A minibinder against RPABC1, one step at a time

Our starting design is a helical minibinder of 82 residues, modelled with its first two helices lying against the target. That target is RPABC1, a subunit shared by RNA polymerases I, II and III, here from Araneus ventricosus.

Target sequence: MNDEAECKKLWRIRRTVMQMCHDRGYVVTKKELDETLEEFKEKFGDKPSQKQPVRSDLNVLVAHNDDPTDLMFVFFLDEDKVGIKEIRTLRRQMLEKNVFKAIMVIKNTMTSQAKQSVADMAPKYILEYFRDLELIVNITDHELVPEHVLLKPEEQAELLNR

Starting design: NIFVDRMEKTPRQIERAFRRGTAPPPDLLGKANRLMIAMELNRDKLYEEGLPDQIALMKRVAEAHAEMKRIAKEIEAAIAAQ

Co-folded model of the target and the binder:
Amino acid sequence: MNDEAECKKLWRIRRTVMQMCHDRGYVVTKKELDETLEEFKEKFGDKPSQKQPVRSDLNVLVAHNDDPTDLMFVFFLDEDKVGIKEIRTLRRQMLEKNVFKAIMVIKNTMTSQAKQSVADMAPKYILEYFRDLELIVNITDHELVPEHVLLKPEEQAELLNR
Amino acid sequence: NIFVDRMEKTPRQIERAFRRGTAPPPDLLGKANRLMIAMELNRDKLYEEGLPDQIALMKRVAEAHAEMKRIAKEIEAAIAAQ
């Protein structure tokens, strides 16, 4: 995949994640939701093959609208296959800021050891993960909906009442 | 702004829990630190957007941040004193 296509892919994935955070009740500004590809390129770069950006440059930390002490990390992982070493690094970052929730955006897959490590951190630390492919799909088209991208019942009801 | 209202209210709730001893001081300090992070995130977003009433909102967030910091220092001192 060339740099232009990869940059556009990363922009779409990040935009989908920011929309998901907003739909879950996290504070995301209109400017963040409506970020254009050009704005993304200016902020992060347009040469991912040259590490401009690396995926971890796209990380965010968001606070919940209903409870500002409820923080969530979004981690974009650079590895094609995420191992236990990467999970340990994320756990340390979460511990340092007293953040107990995170979403991981991964290129493809995780090792069995990494998956078990994530499962073992529950219920104190809740780490969800989504593959790039799962986040490219437009949720409004209803062609494919990853199990981690569903609206809460009250959010769905509110949307339908508009 | 409901989110800013909550940022102003939550330091008072943390302080009350600390004064009344209804929650462990380390848990309250963790909450205070997360709230200050949320305030810093919100302040940066308000500054970048440049909205007409943003200055008033930023001032409210800054005042709430200062109050939470004072309370957090008291909680830290209490933890250190045991």

The binder's F3, M7, L35 and A38 gather around P68 in a target loop, and its R6 forms a salt bridge with the target's D66. Along helix 2, the binder's R34, I37 and L41 cover the target's L71 and L61, while its K45 and E49 reach the target's T29.

All the structures and binding effects I describe are computed, and none is measured. Each step mutates the binder and is compared with the parent, the best design so far.

We begin with P25L, and predicted affinity is essentially neither gained nor lost. Neither proline nor leucine makes steady target contact from this spot in helix 2. We keep the parent.

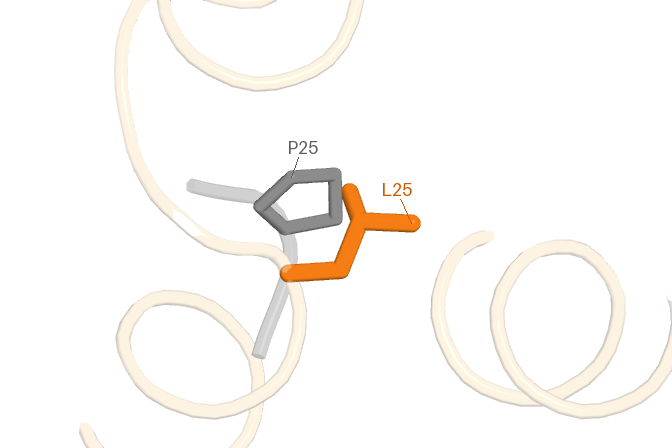
P25L, with no target residue close enough to draw; close-ups show old side chains in gray, new ones in orange and target residues in blue. The close-ups each come from a single predicted structure, whose polar contacts are dashed; only those that persist from model to model count as bonds in the text.

Here's the takeaway for F3M with R34M: predicted binding deteriorates sharply. F3 sat against the target's V27, N65 and P68, while R34 hydrogen-bonded to the backbone of its T69. Methionines supply neither the ring nor the charged tip, and no reliable pose emerges. Either mutation could be responsible.

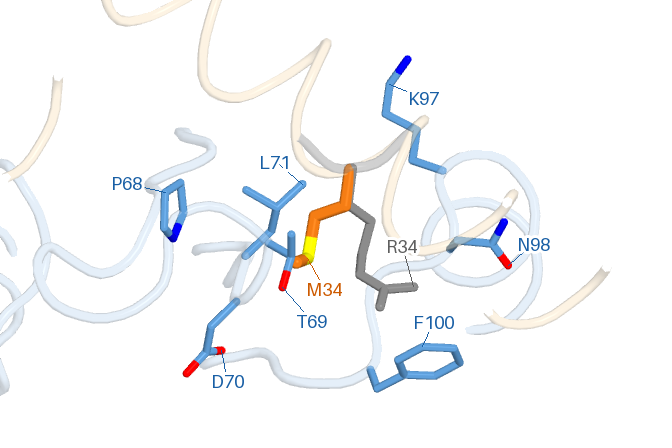
R34M, laid onto the parent's pose, near the target's T69, L71 and N98.

Variant E49I behaves as a weaker binder in the prediction. The glutamate hydrogen-bonded to the target's T29. Isoleucine cannot do that and only grazes the threonine, suggesting that this site prefers a polar partner.

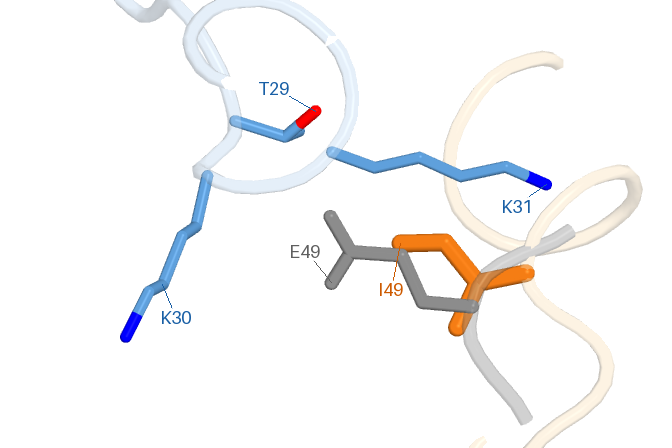
E49I beside the target's T29, K30 and K31.

Here's my read on R6K: probably no real difference in predicted affinity. Lysine gives up the salt bridge to the target's D66 and trades a hydrogen bond to the N65 backbone for one to the D66 backbone. That may compensate, but the parent keeps its arginine.

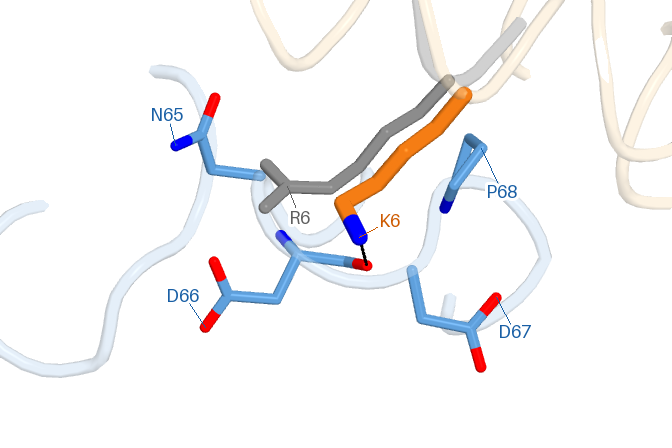
R6K beside the target's N65, D66 and P68.

As a result of A38E, much predicted affinity is lost. The alanine in helix 2 rested on the target's P68, and with glutamate the binder finds no dependable placement. I suspect this spot is too tight for a larger side chain.

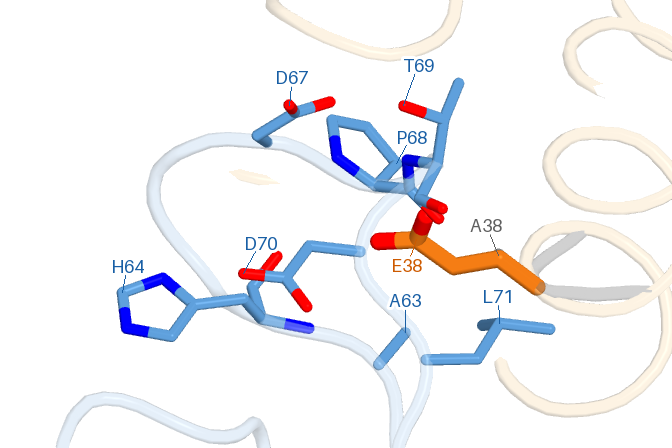
A38E, laid onto the parent's pose, near the target's A63, P68 and L71.

For R34Y, modelled binding deteriorates badly. Arginine lay along the target's T69, L71 and N98 and hydrogen-bonded to the T69 backbone. Tyrosine leaves the pose uncertain, perhaps because a rigid, neutral ring cannot reproduce that reach and bonding.

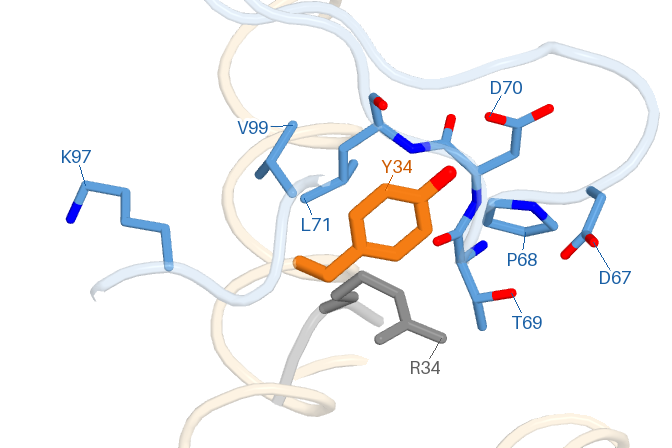
R34Y, laid onto the parent's pose, near the target's T69, L71 and K97.

The variant with K31A and E49R behaves as a severely compromised binder in the model. The binder's K31 leaned on the target's T69, and E49 bonded to its T29. With one shortened and the other reversed in charge, no convincing pose remains, and I cannot separate their effects.

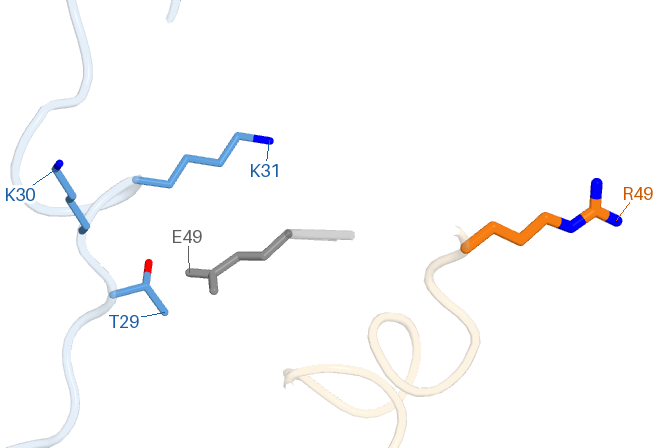
E49R, laid onto the parent's pose, near the target's T29, K30 and K31.

My read on M7L: probably a large gain in predicted affinity. Both side chains pack from helix 1 onto the target's P68, and the binder's K45 actually stops packing against the target's E32. The contacts don't explain the gain, though leucine may fit the proline more snugly. This becomes the parent.

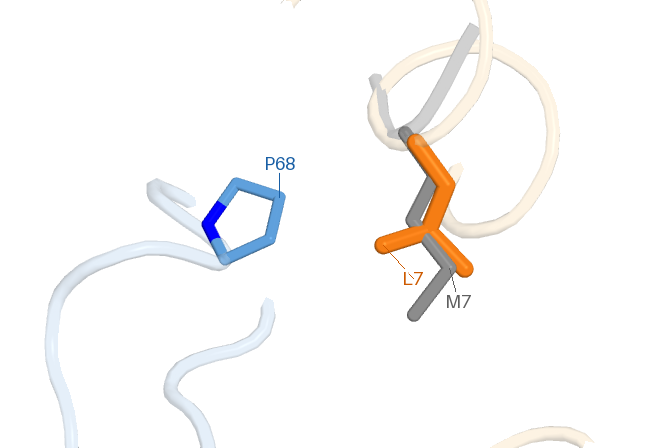
M7L beside the target's P68.

With F3I and E49K together, predicted affinity falls steeply. The ring that covered the target's V27, N65 and P68 goes, as does the acid facing its T29, and the binder has no clear pose. Either change, or both, could matter.

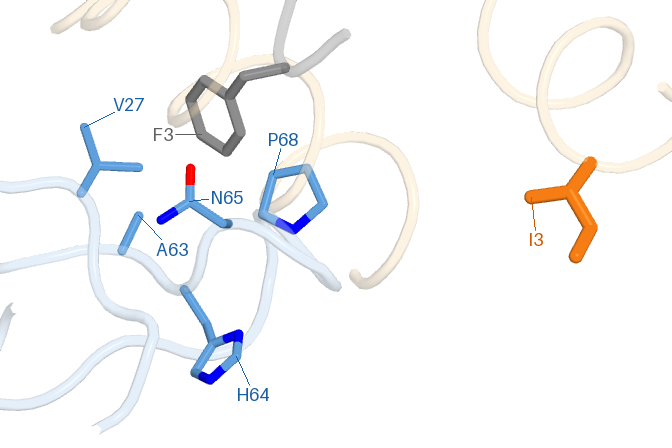
F3I, laid onto the parent's pose, near the target's V27, N65 and P68.

The takeaway for Q54H with A62S: predicted binding improves. Both positions are in helix 3 and make no lasting target contact before or after. The interface offers no explanation, and neither mutation can be credited alone. Both join the parent.

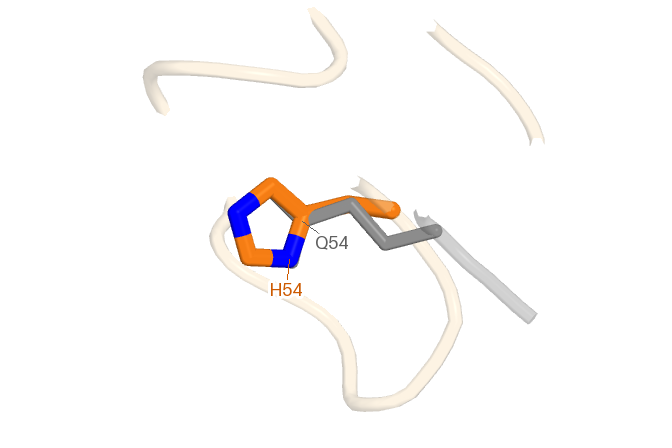
Q54H, with no target residue close enough to draw.

Variant F3L is modelled as a much poorer binder. Leucine is still hydrophobic, yet the pose becomes unreliable. Because this mutation comes alone, I infer that spanning the target's V27, N65 and P68 takes phenylalanine's broad, flat ring.

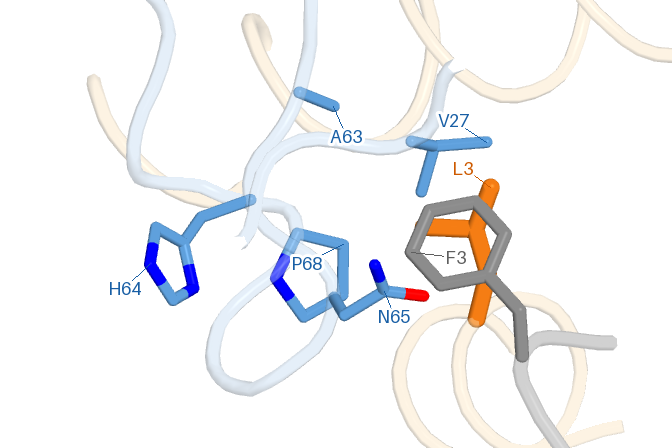
F3L, laid onto the parent's pose, near the target's V27, N65 and P68.

Here's my read on I37F: probably a large loss in predicted affinity. Isoleucine nestled against the target's L71 and K97, whereas phenylalanine yields no trustworthy pose. The ring may be too bulky for that space.

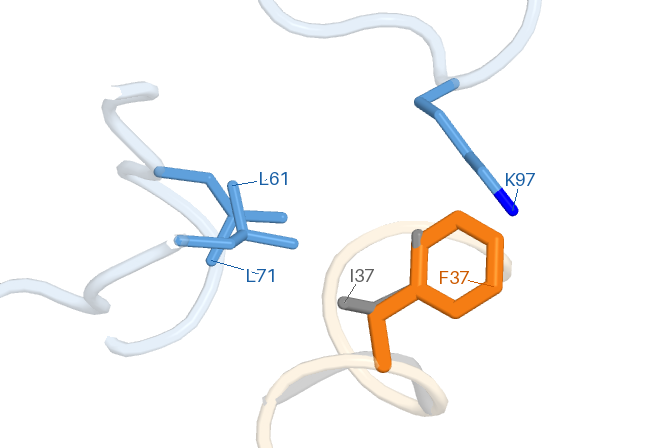
I37F beside the target's L61, L71 and K97.

As a result of L41R, computed affinity drops heavily. Leucine met L61 on a target strand, one hydrocarbon against another. With arginine the binder has no settled position, plausibly because a long, charged side chain suits that patch poorly.

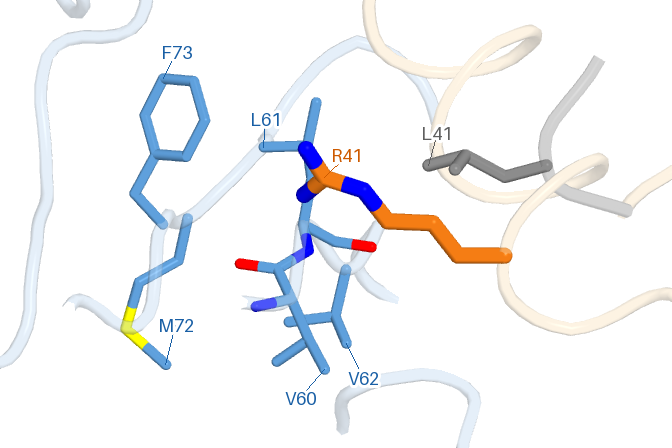
L41R, laid onto the parent's pose, near the target's L61, V62 and F73.

For L7I, predicted binding deteriorates. Isoleucine touches the target's P68 just as leucine does, so the contacts give no reason. Its branch close to the backbone may suit the helix or the proline less well.

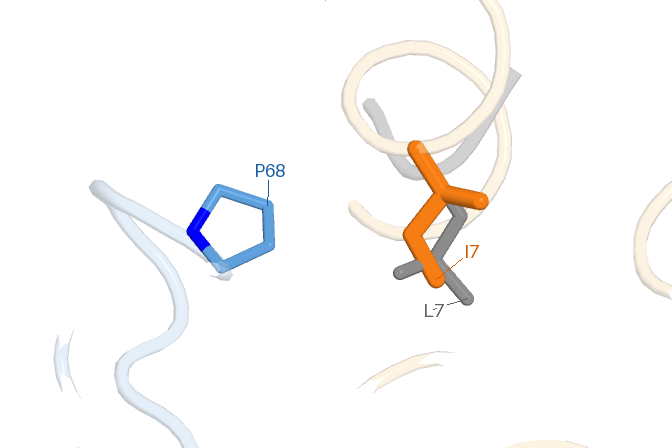
L7I beside the target's P68.

Variant L35M behaves as a far weaker binder in the prediction. Methionine keeps leucine's contacts with the target's P68 and T69, and the binder's K45 even gains packing on the target's V27. Nothing there accounts for the drop, though leucine's branched shape may matter.

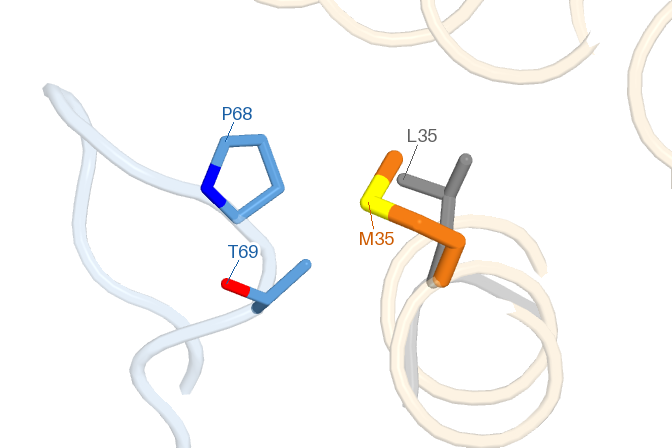
L35M beside the target's P68 and T69.

My read on P25L, now on the current parent: probably a gain in predicted affinity. Position 25 still has no steady target contact, and the binder's K45 loses its hydrogen bond to the target's V27 backbone, so the contacts don't explain it. Since this mutation was neutral earlier, its benefit may depend on the rest of the sequence. We carry it forward.

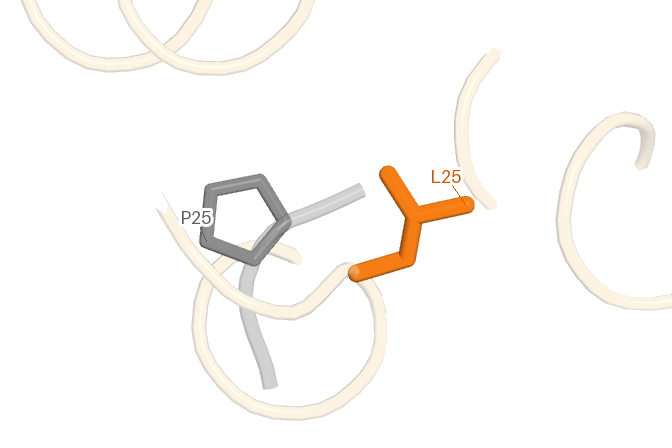
P25L, again with no target residue close enough to draw.

With A38I, a great deal of predicted affinity is lost. Where alanine fitted against the target's P68, isoleucine gives no reliable pose. Both a charged and a hydrophobic replacement have now fared poorly, which points to size as the problem.

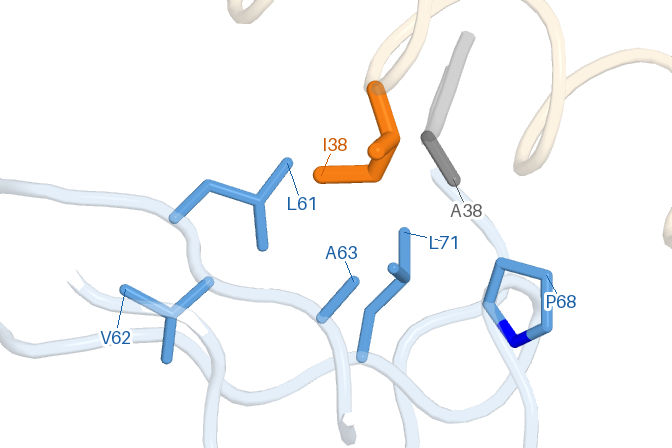
A38I, laid onto the parent's pose, near the target's A63, P68 and L71.

Here's the takeaway for L35V with L41W: predicted binding deteriorates greatly. One leucine covered the target's P68 and T69, the other its L61, and the pose is now uncertain. Valine may fall short or tryptophan may crowd the surface, but this pair cannot tell us which.

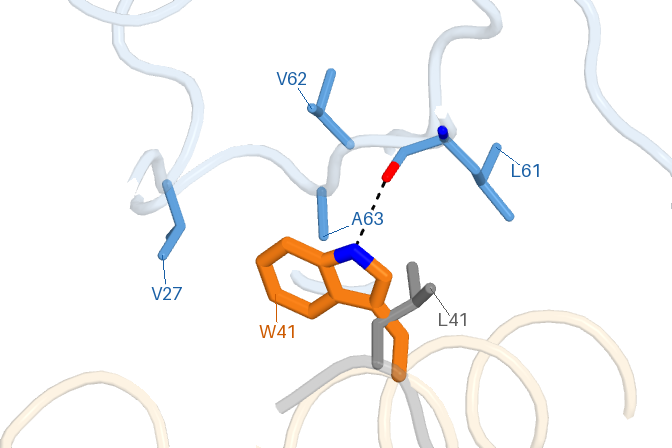
L41W, laid onto the parent's pose, near the target's V27, L61 and A63.

The best design overall carries M7L, P25L, Q54H and A62S. It has a confidently modelled interface and is predicted to bind far better than the start.

Final design: NIFVDRLEKTPRQIERAFRRGTAPLPDLLGKANRLMIAMELNRDKLYEEGLPDHIALMKRVSEAHAEMKRIAKEIEAAIAAQ

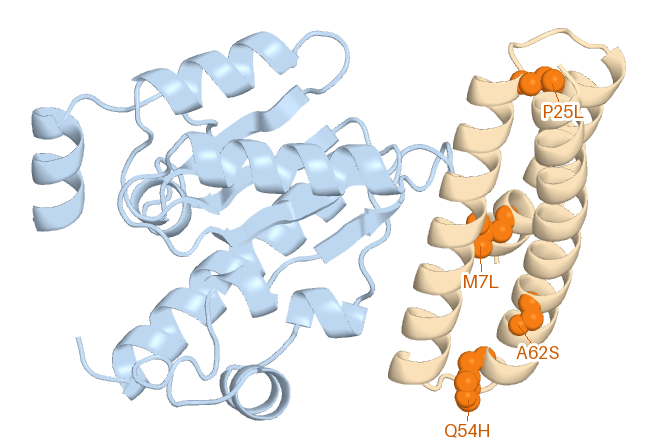
The final complex, with the target pale blue, the binder pale orange and the side chains that differ from the start as orange spheres.

So what does this target want? The predictions favor a close hydrophobic fit around its P68, with phenylalanine at binder position 3, leucines at 7 and 35, and a small alanine at 38. They favor medium-sized aliphatic side chains, I37 and L41, over the target's L71 and L61.

Polar binder residues complete the interface. R34 ends up hydrogen-bonding to the target's backbone at T69 and N98, and position 6 accepts arginine or lysine beside the target's D66. The binder's K45, never mutated here, forms a salt bridge with the target's E32. Glutamate is preferred at 49, although in the final model it simply packs against the target's T29.

The predictions argue against losing the ring at 3, adding bulk at 37 or 38, putting arginine at 41 or replacing R34. Even swaps as mild as L7I and L35M carry a predicted cost, so keeping a contact is not enough, and side-chain shape appears to count as much as hydrophobicity.